# Fitting a nanobody to an acidic site on a cupin protein

How do you grip a surface where acidic side chains lie among aromatic and aliphatic ones? Covering nonpolar groups is generally favorable, but a carboxylate stripped of water needs a new polar partner. That is the problem posed by this target, an (S)-ureidoglycine aminohydrolase cupin domain-containing protein from Actinomycetes.

Target sequence: MSELAAGQGVDASDVALQHTAVEDWQRVTGDPTTASAPLGSLGELEIGLWEMSGGTMRDVEADEFFVVLTGAGVIDFDDPGLPPLQIGPGSVVRLADGMHTTWTITDGPLRKLYLT

Starting nanobody: EVQLVESGGGLVQPGGSLRLSCAASGYRRSFHRMGWYRQAPGKGREFVAAIIGESFKYYADSVKGRFTISRDNSKNTVYLQMNSLRAEDTAVYYCAARENKHSQGWYWGQGTQVTVSS

Predicted starting complex, target first:
């Protein structure tokens, strides 16, 4: 996967991604798969694409912004002070390093552009 | 460049203990995931343990209750405390790391030999 050089562009929905099964500790229901690919860096930030198939997985998050491009689902947070977050195309979300989350993808696959 | 250097392997009797260390260099940020894999002669590399973020730990069933992973993020170092060692734990143990959760690649160490024998 080539990263974008200055002046180049791509339609994020057209980038082919290779899915693999989530790890055993991540699987909650179904057989979700994930995929990712970097698109480039800006300073110390990596910008890239991530995608999850239908199902439910748990994860440990890094410091990140993302925007949902396609798909829909819910993010639940282990922190009881954070209500579940409904996400779909156009949703912009901030995650902090160390958050424990559970992602349920109801209209899959969900693809996001991330900055981390 | 990122380098992972394992240490702490050796020869130990069954029931004994060893502590492996893996020091990482060449990366300014904390690795999102660090862990240990092992490979016995003539077998594939198998997962042993991982630590994700600061404190979430995950183990292969074959080592649960006997091995403990930990990390010191100020030194970008991961440890594997191996107790109640058995002959089947004999392998080369590799440190592995991913820089962020969206993984495009793994960094691997050179490995350290652990031999459990009378």
């Amino acid at each position: 996967m080539s990263e974008l050089a200055a002046g180049q562009g791509v339609d994020a929905s057209d980038v082919a991604l290779q899915h693999t099964a989530v790890e055993d500790w991540q699987r909650v229901t179904g057989d979700p798969t994930t995929a990712s690919a970097p698109l480039g860096s800006l300073g110390e930030l990596e910008i890239g694409l991530w995608e999850m198939s239908g199902g439910t997985m748990r994860d440990v998050e890094a410091d990140e912004f993302f925007v949902v491009l396609t798909g829909a689902g819910v993010i639940d947070f282990d922190d009881p002070g954070l209500p579940p977050l409904q996400i779909g195309p156009g949703s912009v979300v901030r995650l902090a390093d160390g958050m424990h989350t559970t992602w349920t993808i109801t209209d899959g696959p969900l693809r996001k552009l991330y900055l981390t | 460049e990122v380098q992972l250097v394992e240490s702490g392997g050796g020869l130990v009797q069954p029931g004994g203990s060893l502590r492996l260390s893996c020091a990482a260099s060449g990366y300014r940020r904390s690795f999102h995931r660090m862990g240990w894999y092992r490979q016995a002669p003539g077998k594939g590399r198998e997962f042993v343990a991982a630590i994700i973020g600061e404190s979430f730990k995950y183990y292969a069933d074959s080592v649960k209750g006997r091995f403990t992973i930990s990390r010191d993020n100020s030194k970008n170092t991961v440890y594997l405390q191996m107790n109640s060692l058995r002959a089947e734990d004999t392998a080369v143990y590799y440190c592995a790391a991913r820089e962020n959760k969206h993984s495009q690649g793994w960094y691997w160490g050179q490995g350290t030999q652990v031999t459990v024998s009378s």

Every structure and outcome here comes from computation, and none has been measured. Residues are numbered sequentially along each chain, without an antibody numbering scheme. Target residues are marked as such, and all others belong to the binder. Each candidate is made from, and compared with, the incumbent, the best design so far.

## Candidate 1: H32I/Y58F

Problem: What happens with isoleucine at CDR1 position 32 and phenylalanine at CDR2 position 58?

Solution: Predicted affinity is lower, so the starting design stays. I32 still touches target V60 but cannot make histidine's hydrogen bond to its backbone. F58 lies against target W25 as tyrosine did. The missing bond is a plausible cause, although F56 and K101 also lose some packing.

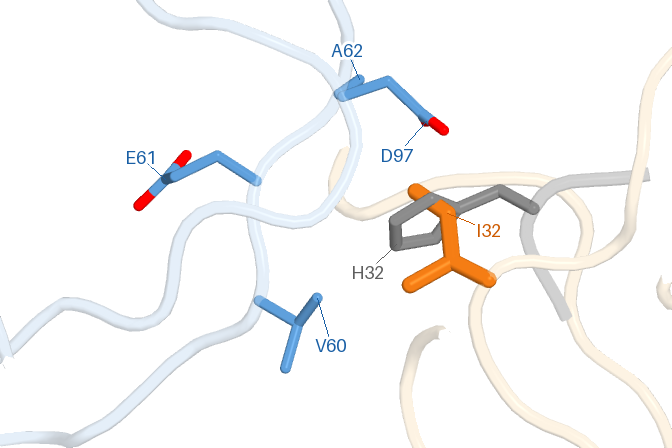
H32I beside target V60, E61 and A62, with the old side chain gray, the new one orange and target residues blue. Throughout, dashed lines are the polar contacts of just the one model drawn; a bond that most other predictions lack is treated as absent in the text.

## Candidate 2: R28M/R29W/F56D

Problem: What if two CDR1 arginines turn hydrophobic and F56 in CDR2 becomes aspartate?

Solution: This is expected to be a weaker binder and is dropped. Beforehand, R28 grazes target E44, R29 bonds to its backbone, and F56 covers target W25, V60 and H100. The edited binder cannot be placed reliably, so its contacts are unknown. Becoming more negative may suit this acidic site poorly.

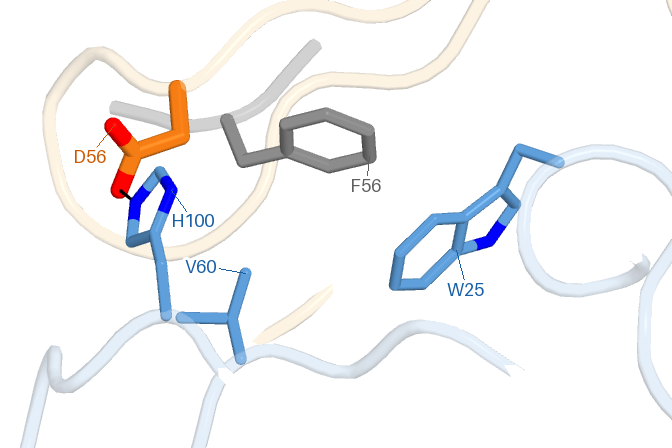
F56D with target W25, V60 and H100.

## Candidate 3: H32Y/Y58F

Problem: How does Y58F fare alongside tyrosine at position 32?

Solution: The predicted gain is large, making this the incumbent. Y32 keeps the hydrogen bond to the target V60 backbone, while its packing moves from that residue to target A62. F58 stays against target W25. This design differs from candidate 1 only at position 32, so tyrosine is favored over isoleucine, perhaps because it combines a ring with a hydrogen-bonding group.

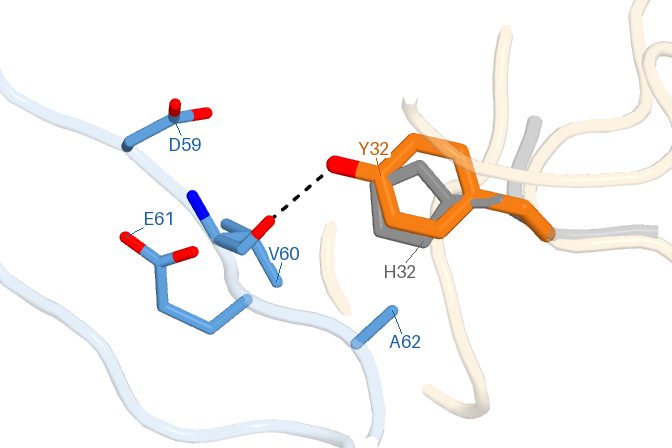
H32Y beside target D59, V60, E61 and A62.

## Candidate 4: F58I/K101T

Problem: What follows from isoleucine at 58 and threonine at CDR3 position 101?

Solution: A predicted loss, so neither edit is kept. K101 forms salt bridges with target D59 and E61, whereas the short, neutral threonine only skims the surface. I58 still meets target W25, but without a flat aromatic face. Either change could be responsible.

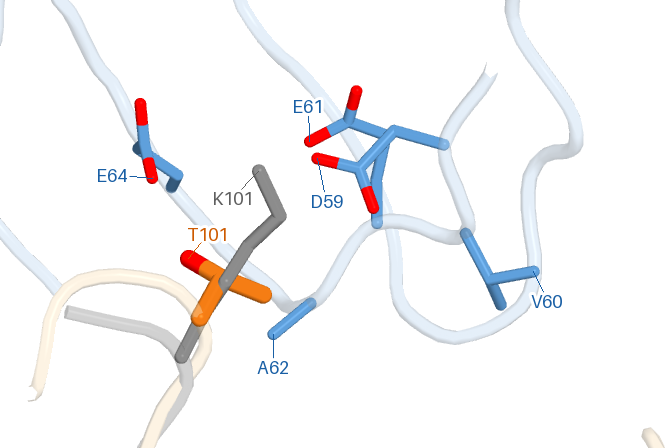
K101T near target D59, E61, A62 and E64.

## Candidate 5: R29K/F58Y

Problem: What do two conservative edits, lysine at 29 and tyrosine at 58, do together?

Solution: They are expected to reduce affinity, and the incumbent stands. Position 29 trades a hydrogen bond to the target E44 backbone for a salt bridge with its side chain. Y58 still contacts target W25. These contacts offer no clear explanation.

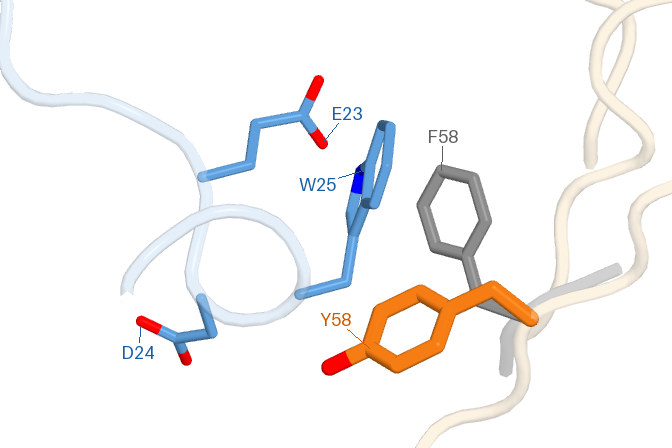
F58Y next to target E23, D24 and W25.

## Candidate 6: F58I/H102W

Problem: What if F58I accompanies tryptophan at CDR3 position 102?

Solution: Predicted affinity is far lower, and both edits are discarded. H102 nestles against target W50 and Y114, bonding to target E64 and, through its own backbone, to target S36. Tryptophan touches more of this surface but loses those hydrogen bonds, which may leave the carboxylate poorly satisfied. I58, still against target W25, could share the blame.

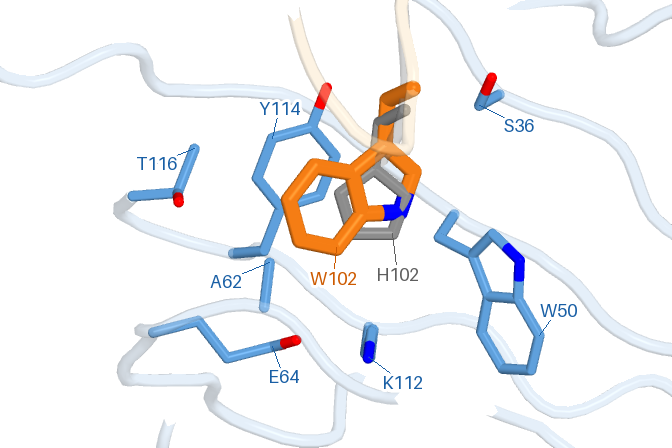
H102W among target S36, W50, E64 and Y114.

## Candidate 7: R33Q/I52V/W106R

Problem: What comes of removing an arginine from CDR1, trimming position 52 in CDR2 and adding an arginine to CDR3?

Solution: Predicted affinity is higher, and all three edits carry forward. The salt bridge to target E23 passes from R33 to R106, where tryptophan had no lasting contact. Q33 now leans on target W25 and hydrogen-bonds to it. V52 retains isoleucine's contacts with target W25 and V60.

The binder also shifts. Y32 gains a bond to target D59 and framework Y37 one to target E23, while N100 loses its bond to target E46 and F56 leaves target W25. The benefit may come from this whole rearrangement, and no single edit can be credited.

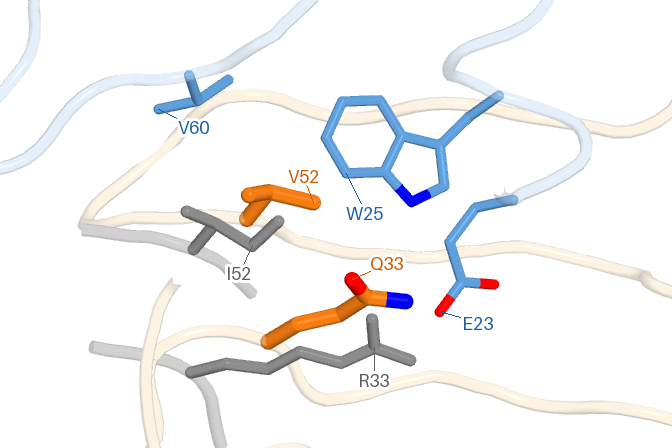
I52V and R33Q with target E23, W25 and V60.

## Candidate 8: V52I/F58L

Problem: How does the design respond to isoleucine back at 52 and leucine at 58?

Solution: It is expected to be a weaker binder, so the incumbent remains. I52 touches the same residues as valine. L58 keeps target W25 but misses target V60, which F58 reaches in the incumbent. Q33 also lets go of target W25, and Y32 of target D59. Contacts regained by R29, F56 and N100 apparently fail to compensate.

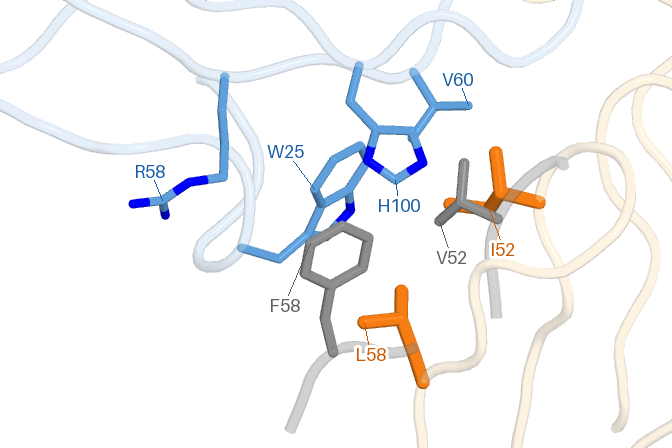
V52I and F58L near target W25, R58 and V60.

## Candidate 9: Q33F/F56I

Problem: What if position 33 acquires an aromatic ring and position 56 gives one up?

Solution: The predicted loss is large, and the pair is rejected. F33 contacts target W25 without glutamine's hydrogen bond. I56 holds on to target V60 and H100 but loses target G98, and K101 exchanges target E64 for target D59. Position 33 may need a polar group, though its effect is not isolated.

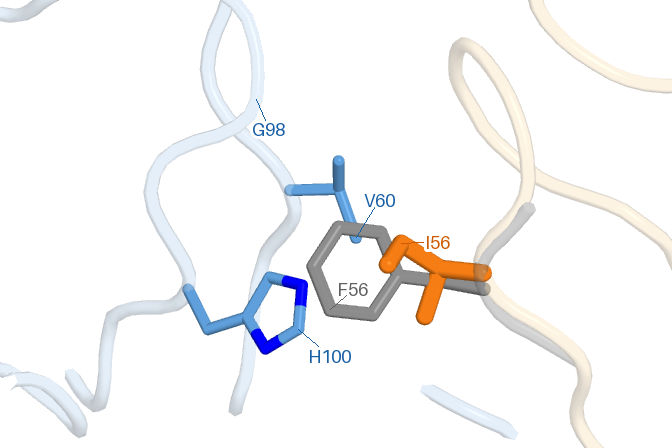
F56I beside target V60, G98 and H100.

## Candidate 10: F56V/K101N

Problem: What is the effect of valine at 56 and asparagine at 101?

Solution: Predicted affinity is about unchanged, and the incumbent stays. Of phenylalanine's contacts, V56 keeps only target H100. N101 gives up salt bridges to target E61 and E64, but also removes a positive charge near target K112, while R98 packs against target E23. These effects may cancel. Lysine thus looks dispensable here, a reason not to blame candidate 4 on charge alone.

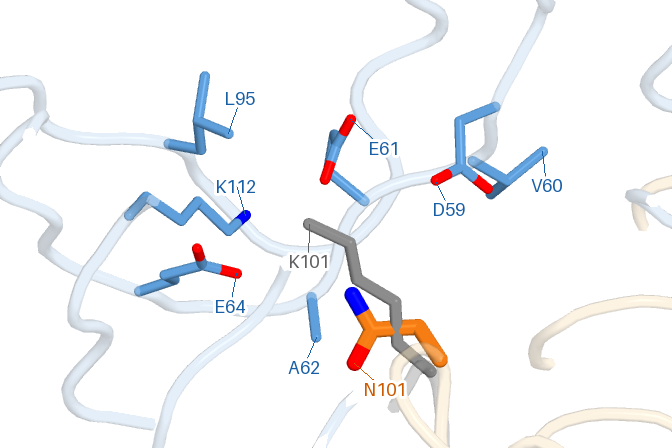
K101N near target E61, E64 and K112.

## Candidate 11: R98I/N100G

Problem: How do isoleucine at 98 and glycine at 100, both in CDR3, affect the design?

Solution: They are expected to reduce affinity and are not kept. I98 cannot maintain arginine's salt bridge to target E23, and Y32 loses its bond to target D59, although K101 and Q104 find new contacts. N100 only brushes target E46, so any cost of glycine, which makes no lasting contact, might come from loosening the loop.

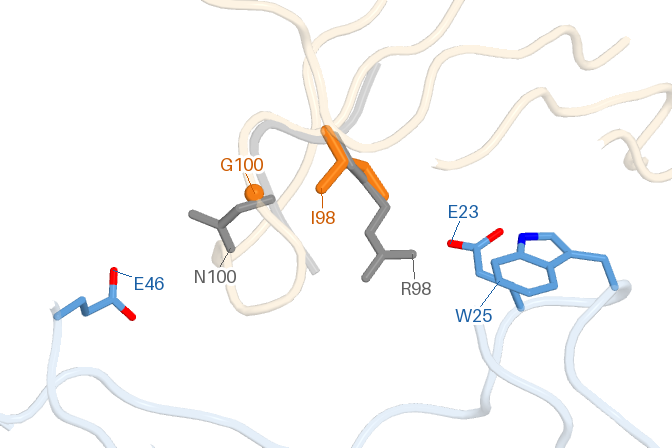
R98I and N100G with target E23, W25 and E46.

## Candidate 12: V52I/G53R/F56P

Problem: What happens when CDR2 takes isoleucine, arginine and proline together?

Solution: Predicted affinity holds roughly level, leaving the incumbent in place. Where glycine merely grazes target V60, R53 forms a salt bridge with target D97. I52 preserves valine's contacts, and P56 still touches target V60 and H100. However, R98 loses its bridge to target E23, so gains and losses may balance.

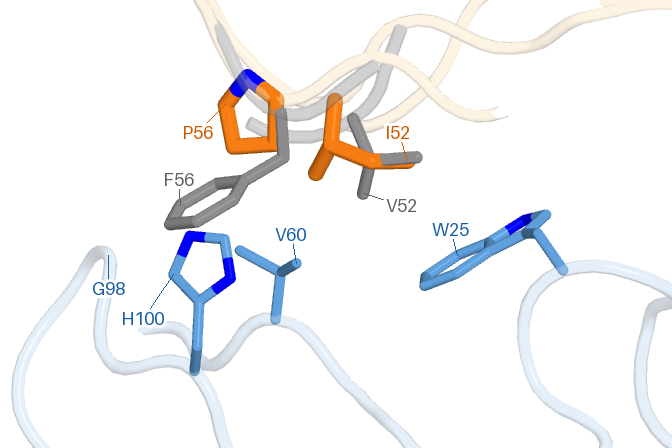
F56P and V52I beside target W25, V60 and H100.

## Candidate 13: V52L/R98G

Problem: What about leucine at 52 with glycine at 98?

Solution: This is expected to be a much weaker binder and is set aside. L52 no longer settles against target W25 and V60, and glycine removes the bridge from position 98 to target E23. The binder moves, and Y32 loses its bonds to target D59 and V60. Leucine's different branching, glycine's flexibility or both may unseat it.

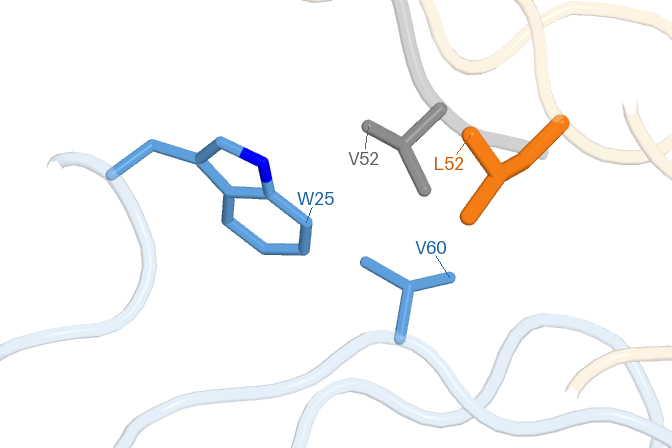
V52L with target W25 and V60.

## Candidate 14: F56S/H102Y

Problem: What results from serine at 56 and tyrosine at 102?

Solution: The pair is expected to enhance affinity, giving a new incumbent. S56 replaces nonpolar contacts with a hydrogen bond to target H100. Y102 retains histidine's bonds to target S36 and E64, adds one to target K112, and spreads its packing beyond target W50 and Y114 to neighbors including target T116. Unlike tryptophan, it adds surface while keeping its polar partners. That may explain the gain, though S56 could contribute.

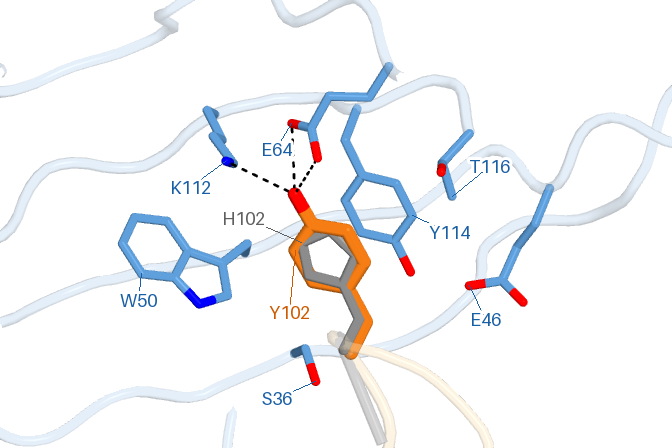
H102Y among target S36, W50, E64, K112 and Y114.

## Candidate 15: F58E/K101H/Y102V

Problem: How do glutamate at 58, histidine at 101 and valine at 102 fare?

Solution: Predicted affinity is lower, so the incumbent holds. E58 gains a salt bridge with target R58 but leaves target V60. H101 hydrogen-bonds to target E64 in place of lysine's salt bridges. V102 keeps only the backbone bond to target S36 and contact with target Y114. Losing the aromatic rings plausibly outweighs the new bridge.

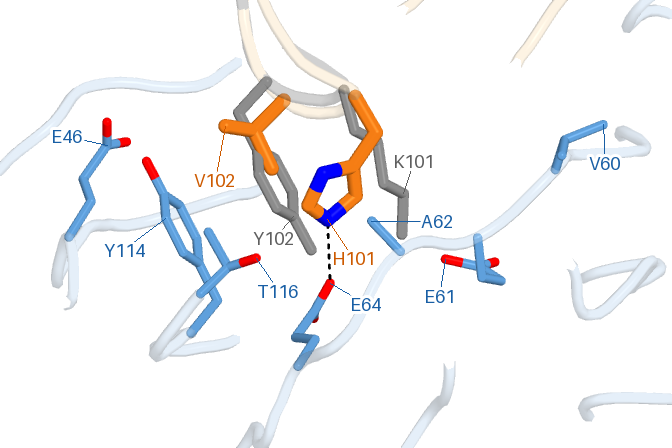
Y102V and K101H near target E61, E64, Y114 and T116.

## Candidate 16: Q33A/G105R

Problem: What if position 33 shrinks to alanine and CDR3 position 105 becomes arginine?

Solution: The result is a predicted loss, and neither edit is adopted. In the incumbent, Q33 bonds to target E23 and rests against target W25, while alanine does neither. Position 105 has no steady partner before or after, so the added charge seems to offer little in return.

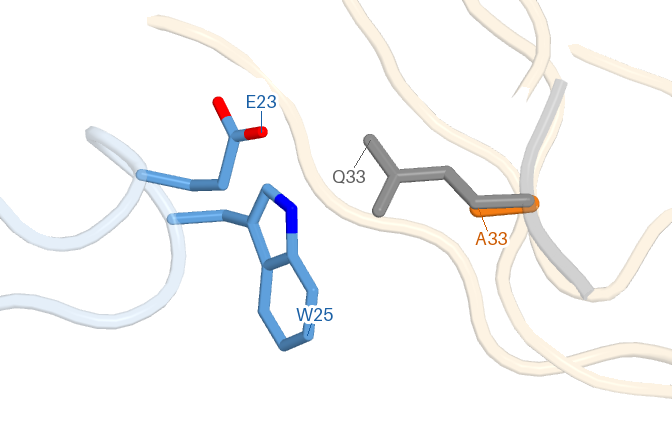
Q33A beside target E23 and W25.

## What this target wants

The best design overall is candidate 14, carrying H32Y/R33Q/I52V/F56S/Y58F/H102Y/W106R. Its predicted affinity is far higher than the starting design's, and its interface is modelled with confidence.

Final sequence: EVQLVESGGGLVQPGGSLRLSCAASGYRRSFYQMGWYRQAPGKGREFVAAIVGESSKFYADSVKGRFTISRDNSKNTVYLQMNSLRAEDTAVYYCAARENKYSQGRYWGQGTQVTVSS

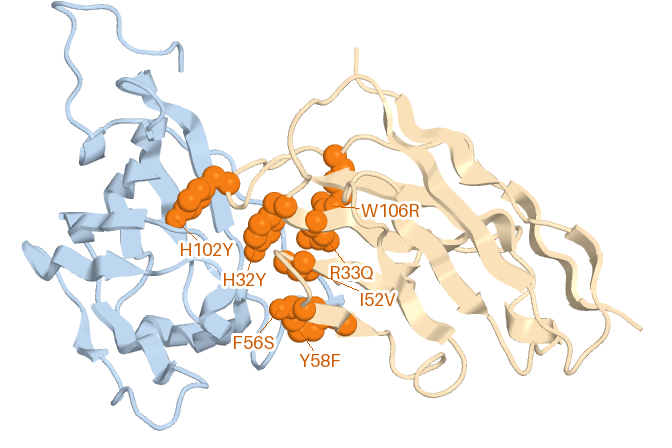
The whole final complex, with the target pale blue, the binder pale orange and side chains that differ from the start as orange spheres.

The predictions favor tyrosines that hydrogen-bond as well as fill space: Y32 at target D59 and V60, and Y102 at target E64 and K112. Around target W25, they favor phenylalanine at 58, a β-branched residue at 52 and polar glutamine at 33, supported by framework F47. Target E23 is met by Q33, Y37 and positively charged R106. Position 56 accepts smaller side chains, and K101, despite its salt bridges, appears replaceable in at least one setting.

The predictions discourage aliphatic residues at 32 and 58, nonpolar ones at 33, leucine at 52, tryptophan or valine at 102, and removing R98. Because the edits come in groups, most of these preferences are inferences. Together they favor covering the target's nonpolar patches while giving the neighboring polar groups a partner.